Substitutions in an antibody Fv modelled against the KH-like domain of Der

The starting design was an antibody Fv modelled against a largely helical face of its target, the KH-like domain of the GTPase Der from Heliobacterium modesticaldum. All structures and outcomes described here came from computation, and none from experiment.

Target sequence: RRISTSVLNELLADIQRVTPAPTDRGRRLKILFVTQTAVKPPTFVFFVNDEDLFHFSYRRHVENRFRETFGFEGVPMRFFIRERE

Starting design: VH: DVQLQESGPSLVKPSQTLSLTCSVTGDSITSGYWSWIRKFPGNRLEYMGYVYSSDNTYYNPSLKSRISITRDTSKNQYYLDLNSVTTEDTATYYCANSSFNYWGQGTLVTVSA VL: DIVLTQSPATLSVTPGNSVSLSCRASQSVGNVLHWYQQKSHESPRLLIKYASQSLSGIPSRFSGSGSGTDFTLSINSVETEDFGMYFCQQSYDDPKTFGGGTKLEIK

The predicted pose of the binder on its target:
């Protein structure tokens, strides 16, 4: 299933609003936007301010919200992180 | 706090282009997507479209041949152009952010001769 | 397009009583259904996201429930400032669509 970029980014914005990422040395992860690049398996690319801030526990939280919201329970998903300026 | 404010003419003649500006403060329009929504007389809301990072756009198919949404990142503004308007385009126009938790105050645009 | 049907169109209530507003989708939208309040001469105000997610700054008397095609906004002990229009909106699939609204008015 391909999900439109606007639907993905609405959820992304809401995740960060409800549960902000923890700070690390005075810096906070910002996930700037997300896009889906494949459907078999569903593959998403997150563009962030600093990929070193995207710690495993927060990544798992984001991944679980995507699974829950879009009905991907039990579906292998791929998440890739790219740094943006 | 993020603030959005619509500006533009309140009266447009049929067949002309309706042009509106949304000015954004408290957040940068270089990330996320930025939307236009309109409310017709009779309380019907219609999602019009968005402009997204790198100037990608989405337009509601009901408007796709007439609508253009653009942005100017140096001014932190984005714009609505709706071509060939008729009286049926009379509505209050709103701009809104990605998660729809910030809206402008709305601007009434009347289309009449 | 996904059609959202809100009922009733108008709901008259005495302050202090509780009410429920219905939104029904023409096809499943999962939980990607949001609720807004709009008072006269104001912009829409987001009340509930993803069917039941509460928001900072929104009174706790507002709550949402439902999934799939049937959704409810509940207002416990209505206050006079709650009168106005209420809209549901889906972001499950494009184009995003709104319901026709429920007008909440004083009885």
């Amino acid at each position: 299933r391909r999900i439109s970029t606007s639907v993905l980014n609405e959820l992304l914005a809401d995740i960060q609003r409800v549960t902000p990422a923890p700070t690390d040395r005075g810096r906070r992860l910002k996930i700037l936007f997300v896009t889906q690049t494949a459907v078999k398996p569903p593959t998403f690319v997150f563009f962030v301010n600093d990929e070193d801030l995207f710690h495993f526990s927060y990544r798992r939280h984001v991944e679980n919200r995507f699974r829950e919201t879009f009905g991907f329970e039990g579906v292998p998903m791929r998440f890739f992180i790219r740094e943006r300026e | 706090d993020v603030q959005l404010q619509e500006s533009g003419p309140s009266l447009v003649k049929p067949s002309q282009t309706l042009s509106l500006t949304c000015s954004v403060t408290g957040d940068s329009i270089t990330s996320g997507y930025w939307s236009w929504i309109r409310k017709f007389p009779g309380n019907r809301l219609e999602y019009m479209g968005y402009v997204y990072s790198s100037d990608n756009t989405y337009y509601n198919p009901s408007l796709k041949s007439r609508i253009s949404i653009t942005r100017d990142t140096s001014k932190n503004q984005y714009y609505l152009d709706l071509n060939s308007v008729t009286t049926e385009d009379t509505a209050t126009y709103y701009c809104a952010n990605s998660s729809f938790n910030y809206w402008g105050q709305g601007t009434l645009v009347t289309v009449s001769a | 397009d996904i059609v959202l049907t809100q009922s009733p169109a108008t709901l008259s209530v005495t302050p202090g009583n509780s009410v429920s507003l219905s939104c029904r989708a023409s096809q499943s939208v999962g939980n990607v259904l949001h609720w807004y309040q709009q008072k006269s001469h104001e912009s829409p105000r987001l009340l509930i996201k993803y069917a039941s997610q509460s928001l900072s700054g929104i009174p706790s008397r507002f709550s949402g429930s439902g999934s799939g095609t049937d959704f409810t906004l509940s207002i416990n002990s209505v206050e006079t400032e709650d009168f106005g229009m209420y809209f549901c909106q889906q972001s499950y699939d494009d184009p995003k669509t709104f319901g026709g609204g429920t007008k909440l008015e004083i009885k």

HC and LC mark the antibody's heavy and light chains, and residues are numbered sequentially along each chain rather than by an antibody scheme.

HC Y33, Y50 and Y52 lay over the target helix around S6 and N9. Target E10 accepted hydrogen bonds from LC H34 and S91 and formed salt bridges with LC K49 and K96, the latter also bonding to target S6. LC Y50 rested on target L11, D14 and T69, while LC Y92 and D94 reached the target's N-terminal loop. Each new design was built from, and compared with, the best one so far, called the incumbent.

The first design combined HC S98T with LC D93S and was predicted to bind better, so it became the incumbent. Before and after, HC position 98 only grazed target E10, and LC position 93 only grazed target V7. The differences lay elsewhere. HC Y50 gained a hydrogen bond to target S6, HC S99 gained one to target E10, and HC F100 settled against target A13, although some contacts were lost, including the bond from LC H34 to target E10. The benefit may have been indirect, and it could not be assigned to either substitution. In this incumbent, LC K49 paired with target D14, and LC K96 lay only loosely against target S6 and E10.

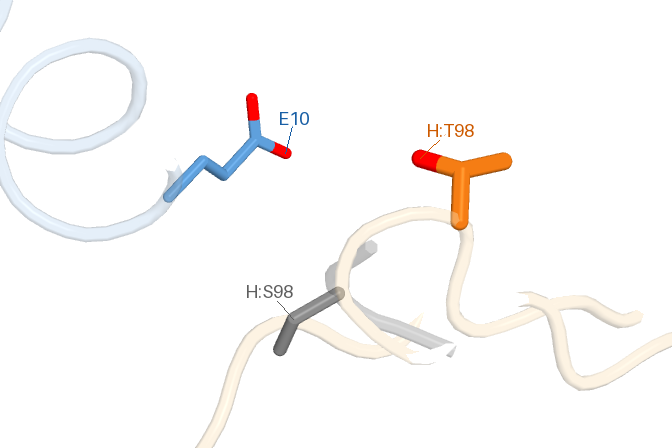
HC S98T is shown beside target E10, with the old binder laid onto the new pose, the old side chain in gray, the new one in orange and the target in blue. Each close-up shows one of several predicted models, with close polar atoms joined by dashes; the text counts only contacts that most of the models share.

With LC Y92K and LC K96S, both in CDR-L3, the design ranked far lower. LC Y92 had lain against the hydrophobic target residues I3 and F70, and LC K96 had held a positive charge near target E10. The variant could not be placed reliably, so its contacts were unknown. Losing the aromatic packing, the charge or both could have been responsible.

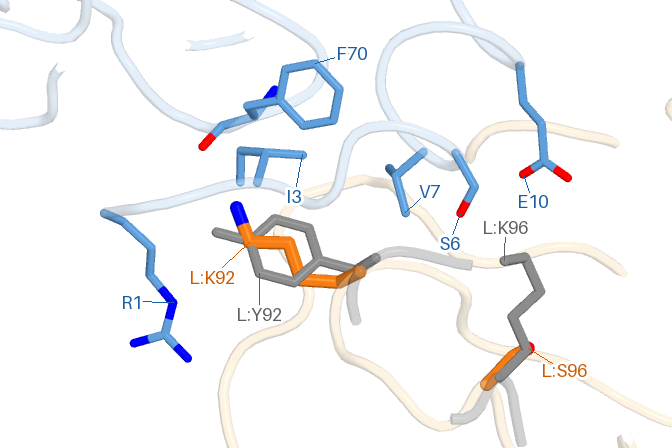
LC Y92K and K96S are laid onto the earlier pose, near target R1, I3, S6, V7, E10 and F70.

LC N31S together with LC K49L made the design less likely to bind, by the model. Serine at LC position 31 kept the backbone hydrogen bond to target T69, which needs no particular side chain, but lost the asparagine's packing there. Leucine at LC position 49, a framework site, still touched target D14 but could not replace the lysine's salt bridge. HC S99 also lost its bond to target E10, and HC F100 its packing against target A13 and R17. The missing charge pair was a plausible cause, though the substitutions were not tested separately.

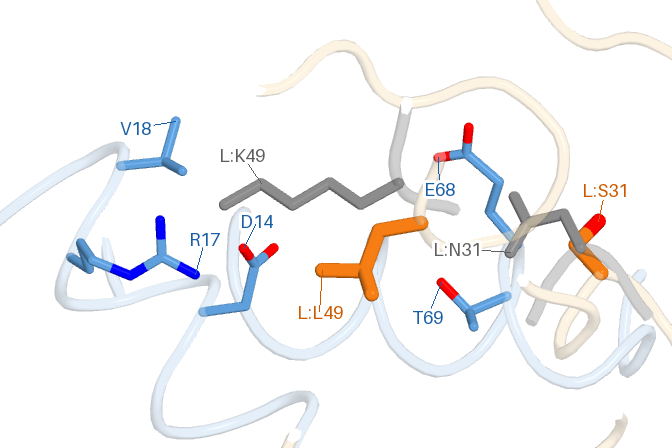
LC N31S and K49L appear with target D14, R17, V18, E68 and T69.

LC Q27I left the ranking about where it was, and was not kept. The glutamine had made no lasting contact, and the isoleucine merely brushed target R1. LC Y92 traded packing against target I3 for packing against R1, and LC D94 lost a hydrogen bond to target S6. This CDR-L1 position seemed too peripheral to matter much.

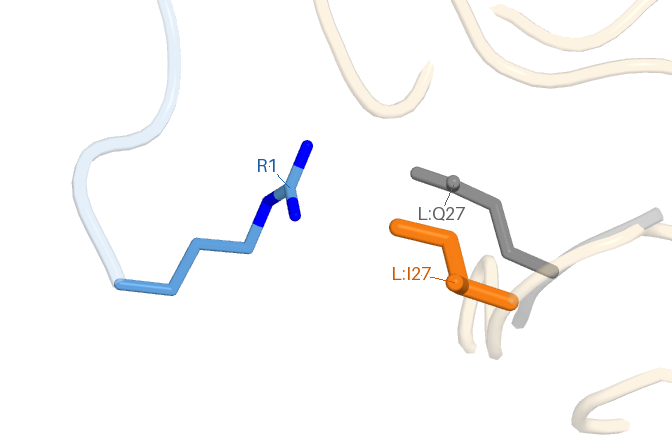
LC Q27I is shown beside target R1.

A design carrying LC Y50M and LC Q53V was predicted to bind about as well as the incumbent, which stayed in place. The tyrosine had covered target L11, D14 and T69, whereas the methionine only skimmed target V7. The valine gave up the glutamine's faint contact with target D14 and R65. The pose also shifted: LC V32 met target V7, and backbone hydrogen bonds formed from LC Y92 to target S4 and from HC S99 to target E10, as several earlier HC contacts disappeared. The new contacts may have offset the losses, a reminder that similar rankings can conceal different interfaces.

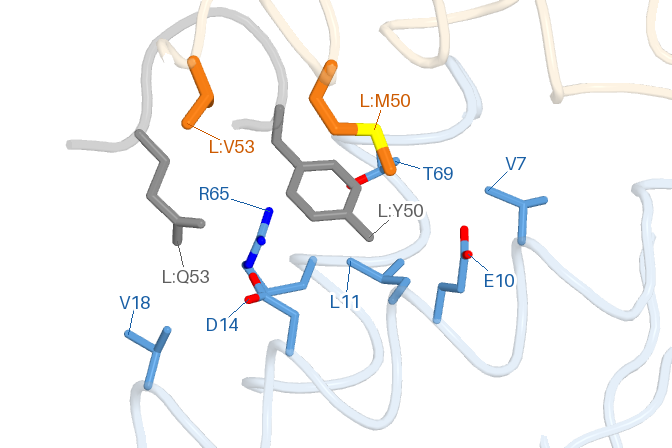
LC Y50M and Q53V appear among target V7, E10, L11, D14, R65 and T69.

LC K49Y, made alone, was predicted to bind far worse. The lysine had lain against target D14 and formed a salt bridge with it, and with tyrosine there the model found no dependable arrangement for the complex. A neutral ring cannot supply that charge pairing, and its bulk may have been hard to accommodate. This agreed with the earlier decline when leucine held the position, and here no second substitution clouded the result.

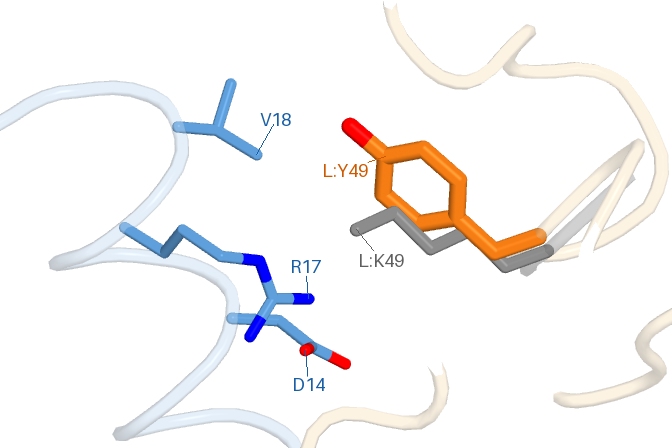
LC K49Y is shown with target D14, R17 and V18.

Pairing LC G30Y with LC K96M sent the design far down the ranking. The glycine had been just within reach of target T69, and the lysine of target S6 and E10, but the variant gave no trustworthy structure for comparison. A tyrosine might have crowded CDR-L1 or altered its backbone, while methionine kept much of lysine's length without its charge. Either could have done the damage.

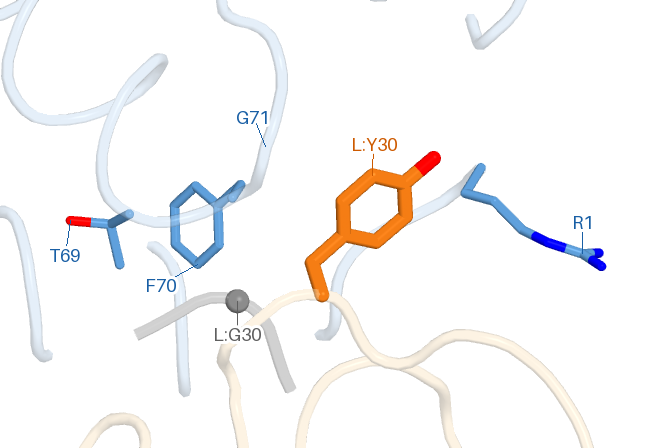
LC G30Y appears near target R1, T69, F70 and G71.

The design with HC F100A and LC K49A was much less likely to bind, by the model. The phenylalanine had leaned on target A13 and R17, close to where the lysine paired with target D14. No reliable pose emerged. Trimming both side chains to methyl groups presumably removed much of the hold on this stretch of helix, though the share of each was unknown.

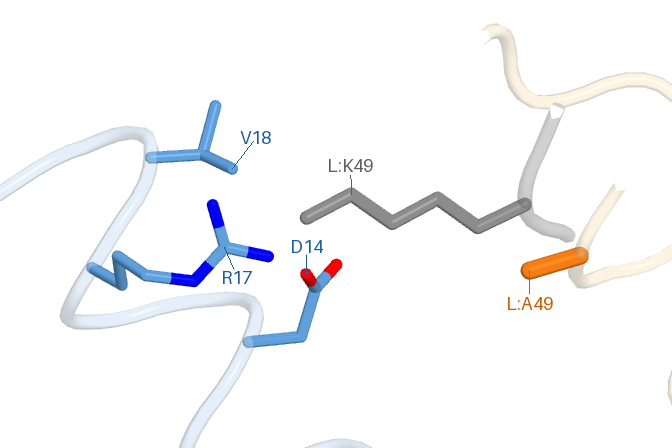
LC K49A is drawn with target D14, R17 and V18.

LC K49V combined with LC S91Y ranked far below the incumbent. Valine could not maintain the salt bridge to target D14, and tyrosine put a large ring where a small serine had lightly touched target V7 and E10. The placement was too uncertain to show whether that ring clashed. The outcome did fit the pattern that every design lacking LC K49 ranked lower.

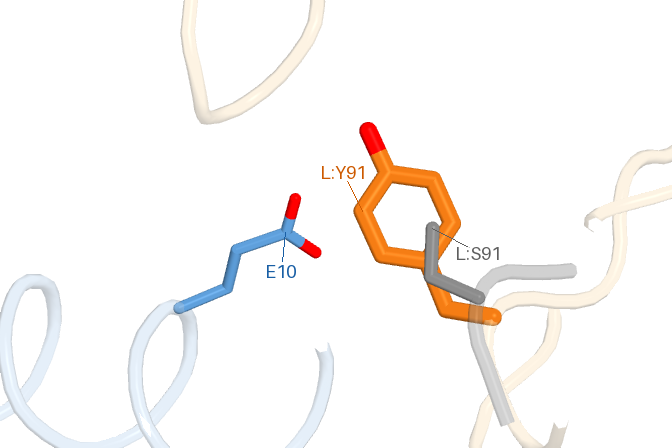
LC S91Y is shown beside target E10.

HC S99P, in CDR-H3, made little difference to predicted binding and was not carried forward. The serine's hydrogen bond to target E10 gave way to a glancing contact from proline, and HC F100 lost its packing against target A13. Meanwhile LC N31 gained a hydrogen bond to the backbone of target E68. The serine's bond thus appeared dispensable, or at least replaceable.

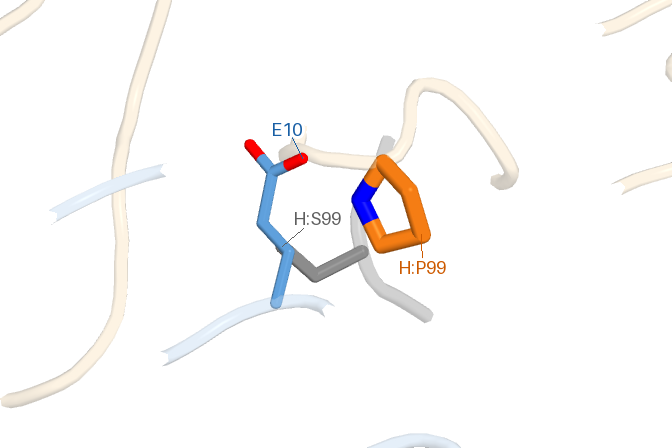
HC S99P appears next to target E10.

The single substitution LC K96R ranked higher, and this design became the incumbent. Where the lysine had only just reached target S6 and E10, the arginine formed a hydrogen bond with the first and a salt bridge with the second. Arginine keeps the positive charge but extends farther and spreads its hydrogen bond donors over a flat group, which probably let it engage both residues. HC S99 also gained packing against target E10, and LC Y92 against target R1, while LC D94 lost its bond to target S6.

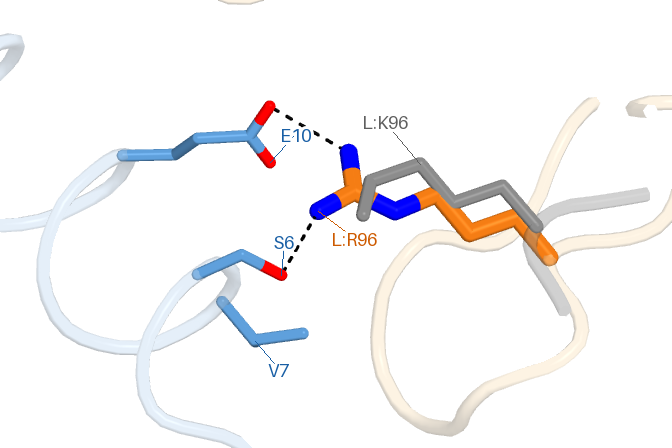
LC K96R is shown with target S6, V7 and E10.

LC R96T, at the same position, was predicted to bind far worse. Threonine is short and neutral, poorly suited to reproducing the arginine's bonds to target S6 and E10, and the model could no longer position the Fv with confidence. Together with the serine and methionine designs, this isolated change suggested that the site needed a long, positively charged side chain. The arginine stayed.

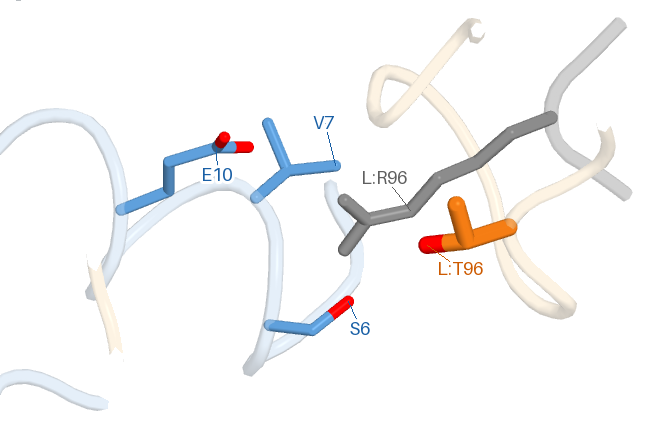
LC R96T is shown with target S6, V7 and E10.

With LC N31K the design was more likely to bind, by the model, and it took over as the incumbent. The asparagine had been hydrogen bonded to the backbone of target E68 and T69. Lysine retained the backbone-to-backbone bond with T69, packed against both target residues and added a salt bridge to E68. No other contacts changed, so the gain probably came from bringing a positive charge to this acidic side chain while preserving the backbone bond.

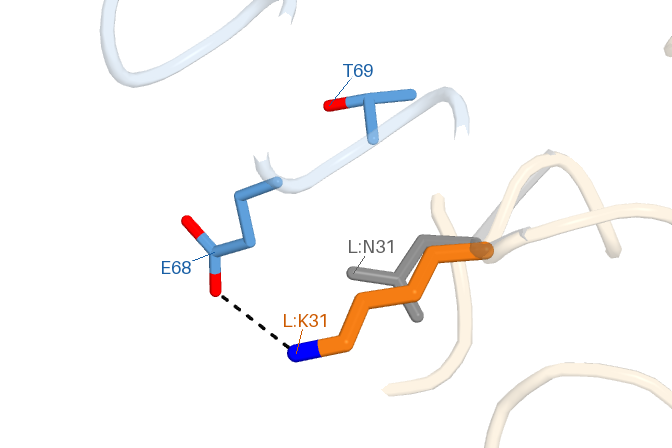
LC N31K appears beside target E68 and T69.

HC Y33K and LC Y50F together ranked far lower. The HC tyrosine had stretched across target S6, N9 and E10. The lysine no longer covered N9, but it hydrogen bonded to S6 and formed a salt bridge with E10. At LC position 50, phenylalanine kept the packing against target L11 and T69 and exchanged D14 for E10. Elsewhere, HC Y50 lost its packing against target S6, and HC F100 against target A13 and R17. Those losses may have outweighed the new salt bridge, especially as LC R96 already paired with target E10. The earlier tolerance of methionine at LC position 50 cast some suspicion on HC Y33K, but that design had shifted pose, and neither substitution here was isolated.

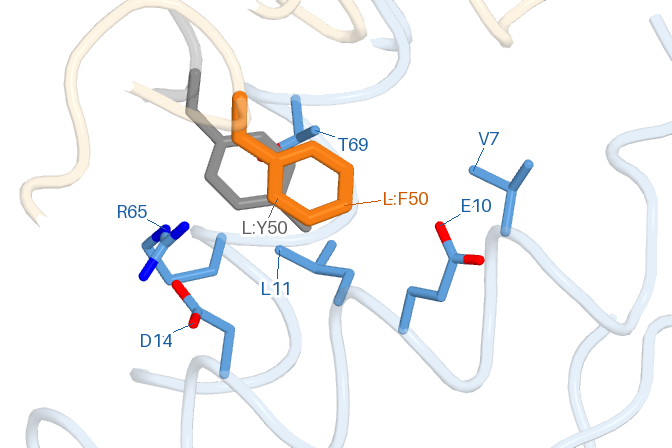
LC Y50F is drawn among target V7, E10, L11, D14, R65 and T69.

LC S52T ranked about level with the incumbent and was not adopted. Neither serine nor threonine at this CDR-L2 position made a persistent contact with the target, so the added methyl group apparently had nothing to act on.

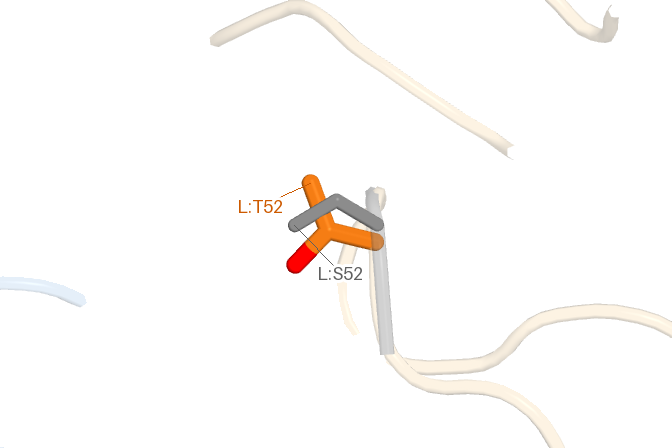
LC S52T is shown with no target residue close enough to be drawn.

The best design overall carried HC S98T with LC N31K, D93S and K96R. It was predicted to bind far better than the starting design, and its interface was modelled with confidence.

Final design: VH: DVQLQESGPSLVKPSQTLSLTCSVTGDSITSGYWSWIRKFPGNRLEYMGYVYSSDNTYYNPSLKSRISITRDTSKNQYYLDLNSVTTEDTATYYCANTSFNYWGQGTLVTVSA VL: DIVLTQSPATLSVTPGNSVSLSCRASQSVGKVLHWYQQKSHESPRLLIKYASQSLSGIPSRFSGSGSGTDFTLSINSVETEDFGMYFCQQSYSDPRTFGGGTKLEIK

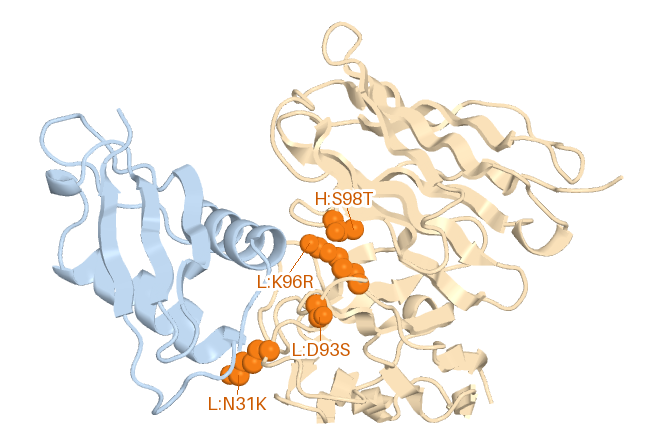
The whole final complex is shown with the target in pale blue, the binder in pale orange and the side chains that differ from the start as orange spheres.

Against this target, the predictions favored long, positively charged side chains matched to separate acidic residues: LC R96 to target E10, LC K49 to target D14 and LC K31 to target E68. Arginine was preferred to lysine at LC position 96, where it also bonded to target S6. Aromatic packing surrounded these pairs, with HC Y33 across target S6, N9 and E10, HC Y50 on target S6, HC F100 on target A13 and R17, and LC Y92 on target R1, I3 and F70. The case for keeping those rings was less direct, since none was replaced alone. LC Y50, over target L11, D14 and T69, could be exchanged in one design, with a shift in pose.

The predictions went against neutral replacements at LC positions 49 and 96. They also disfavored the paired changes that put tyrosine at LC position 30 or 91, or traded HC Y33 for another positive charge at target E10. The substitutions at LC positions 27 and 52 and HC position 99 offered no predicted benefit. What the model favored was a well-placed basic partner for each of those acidic target residues, with the surrounding packing left intact.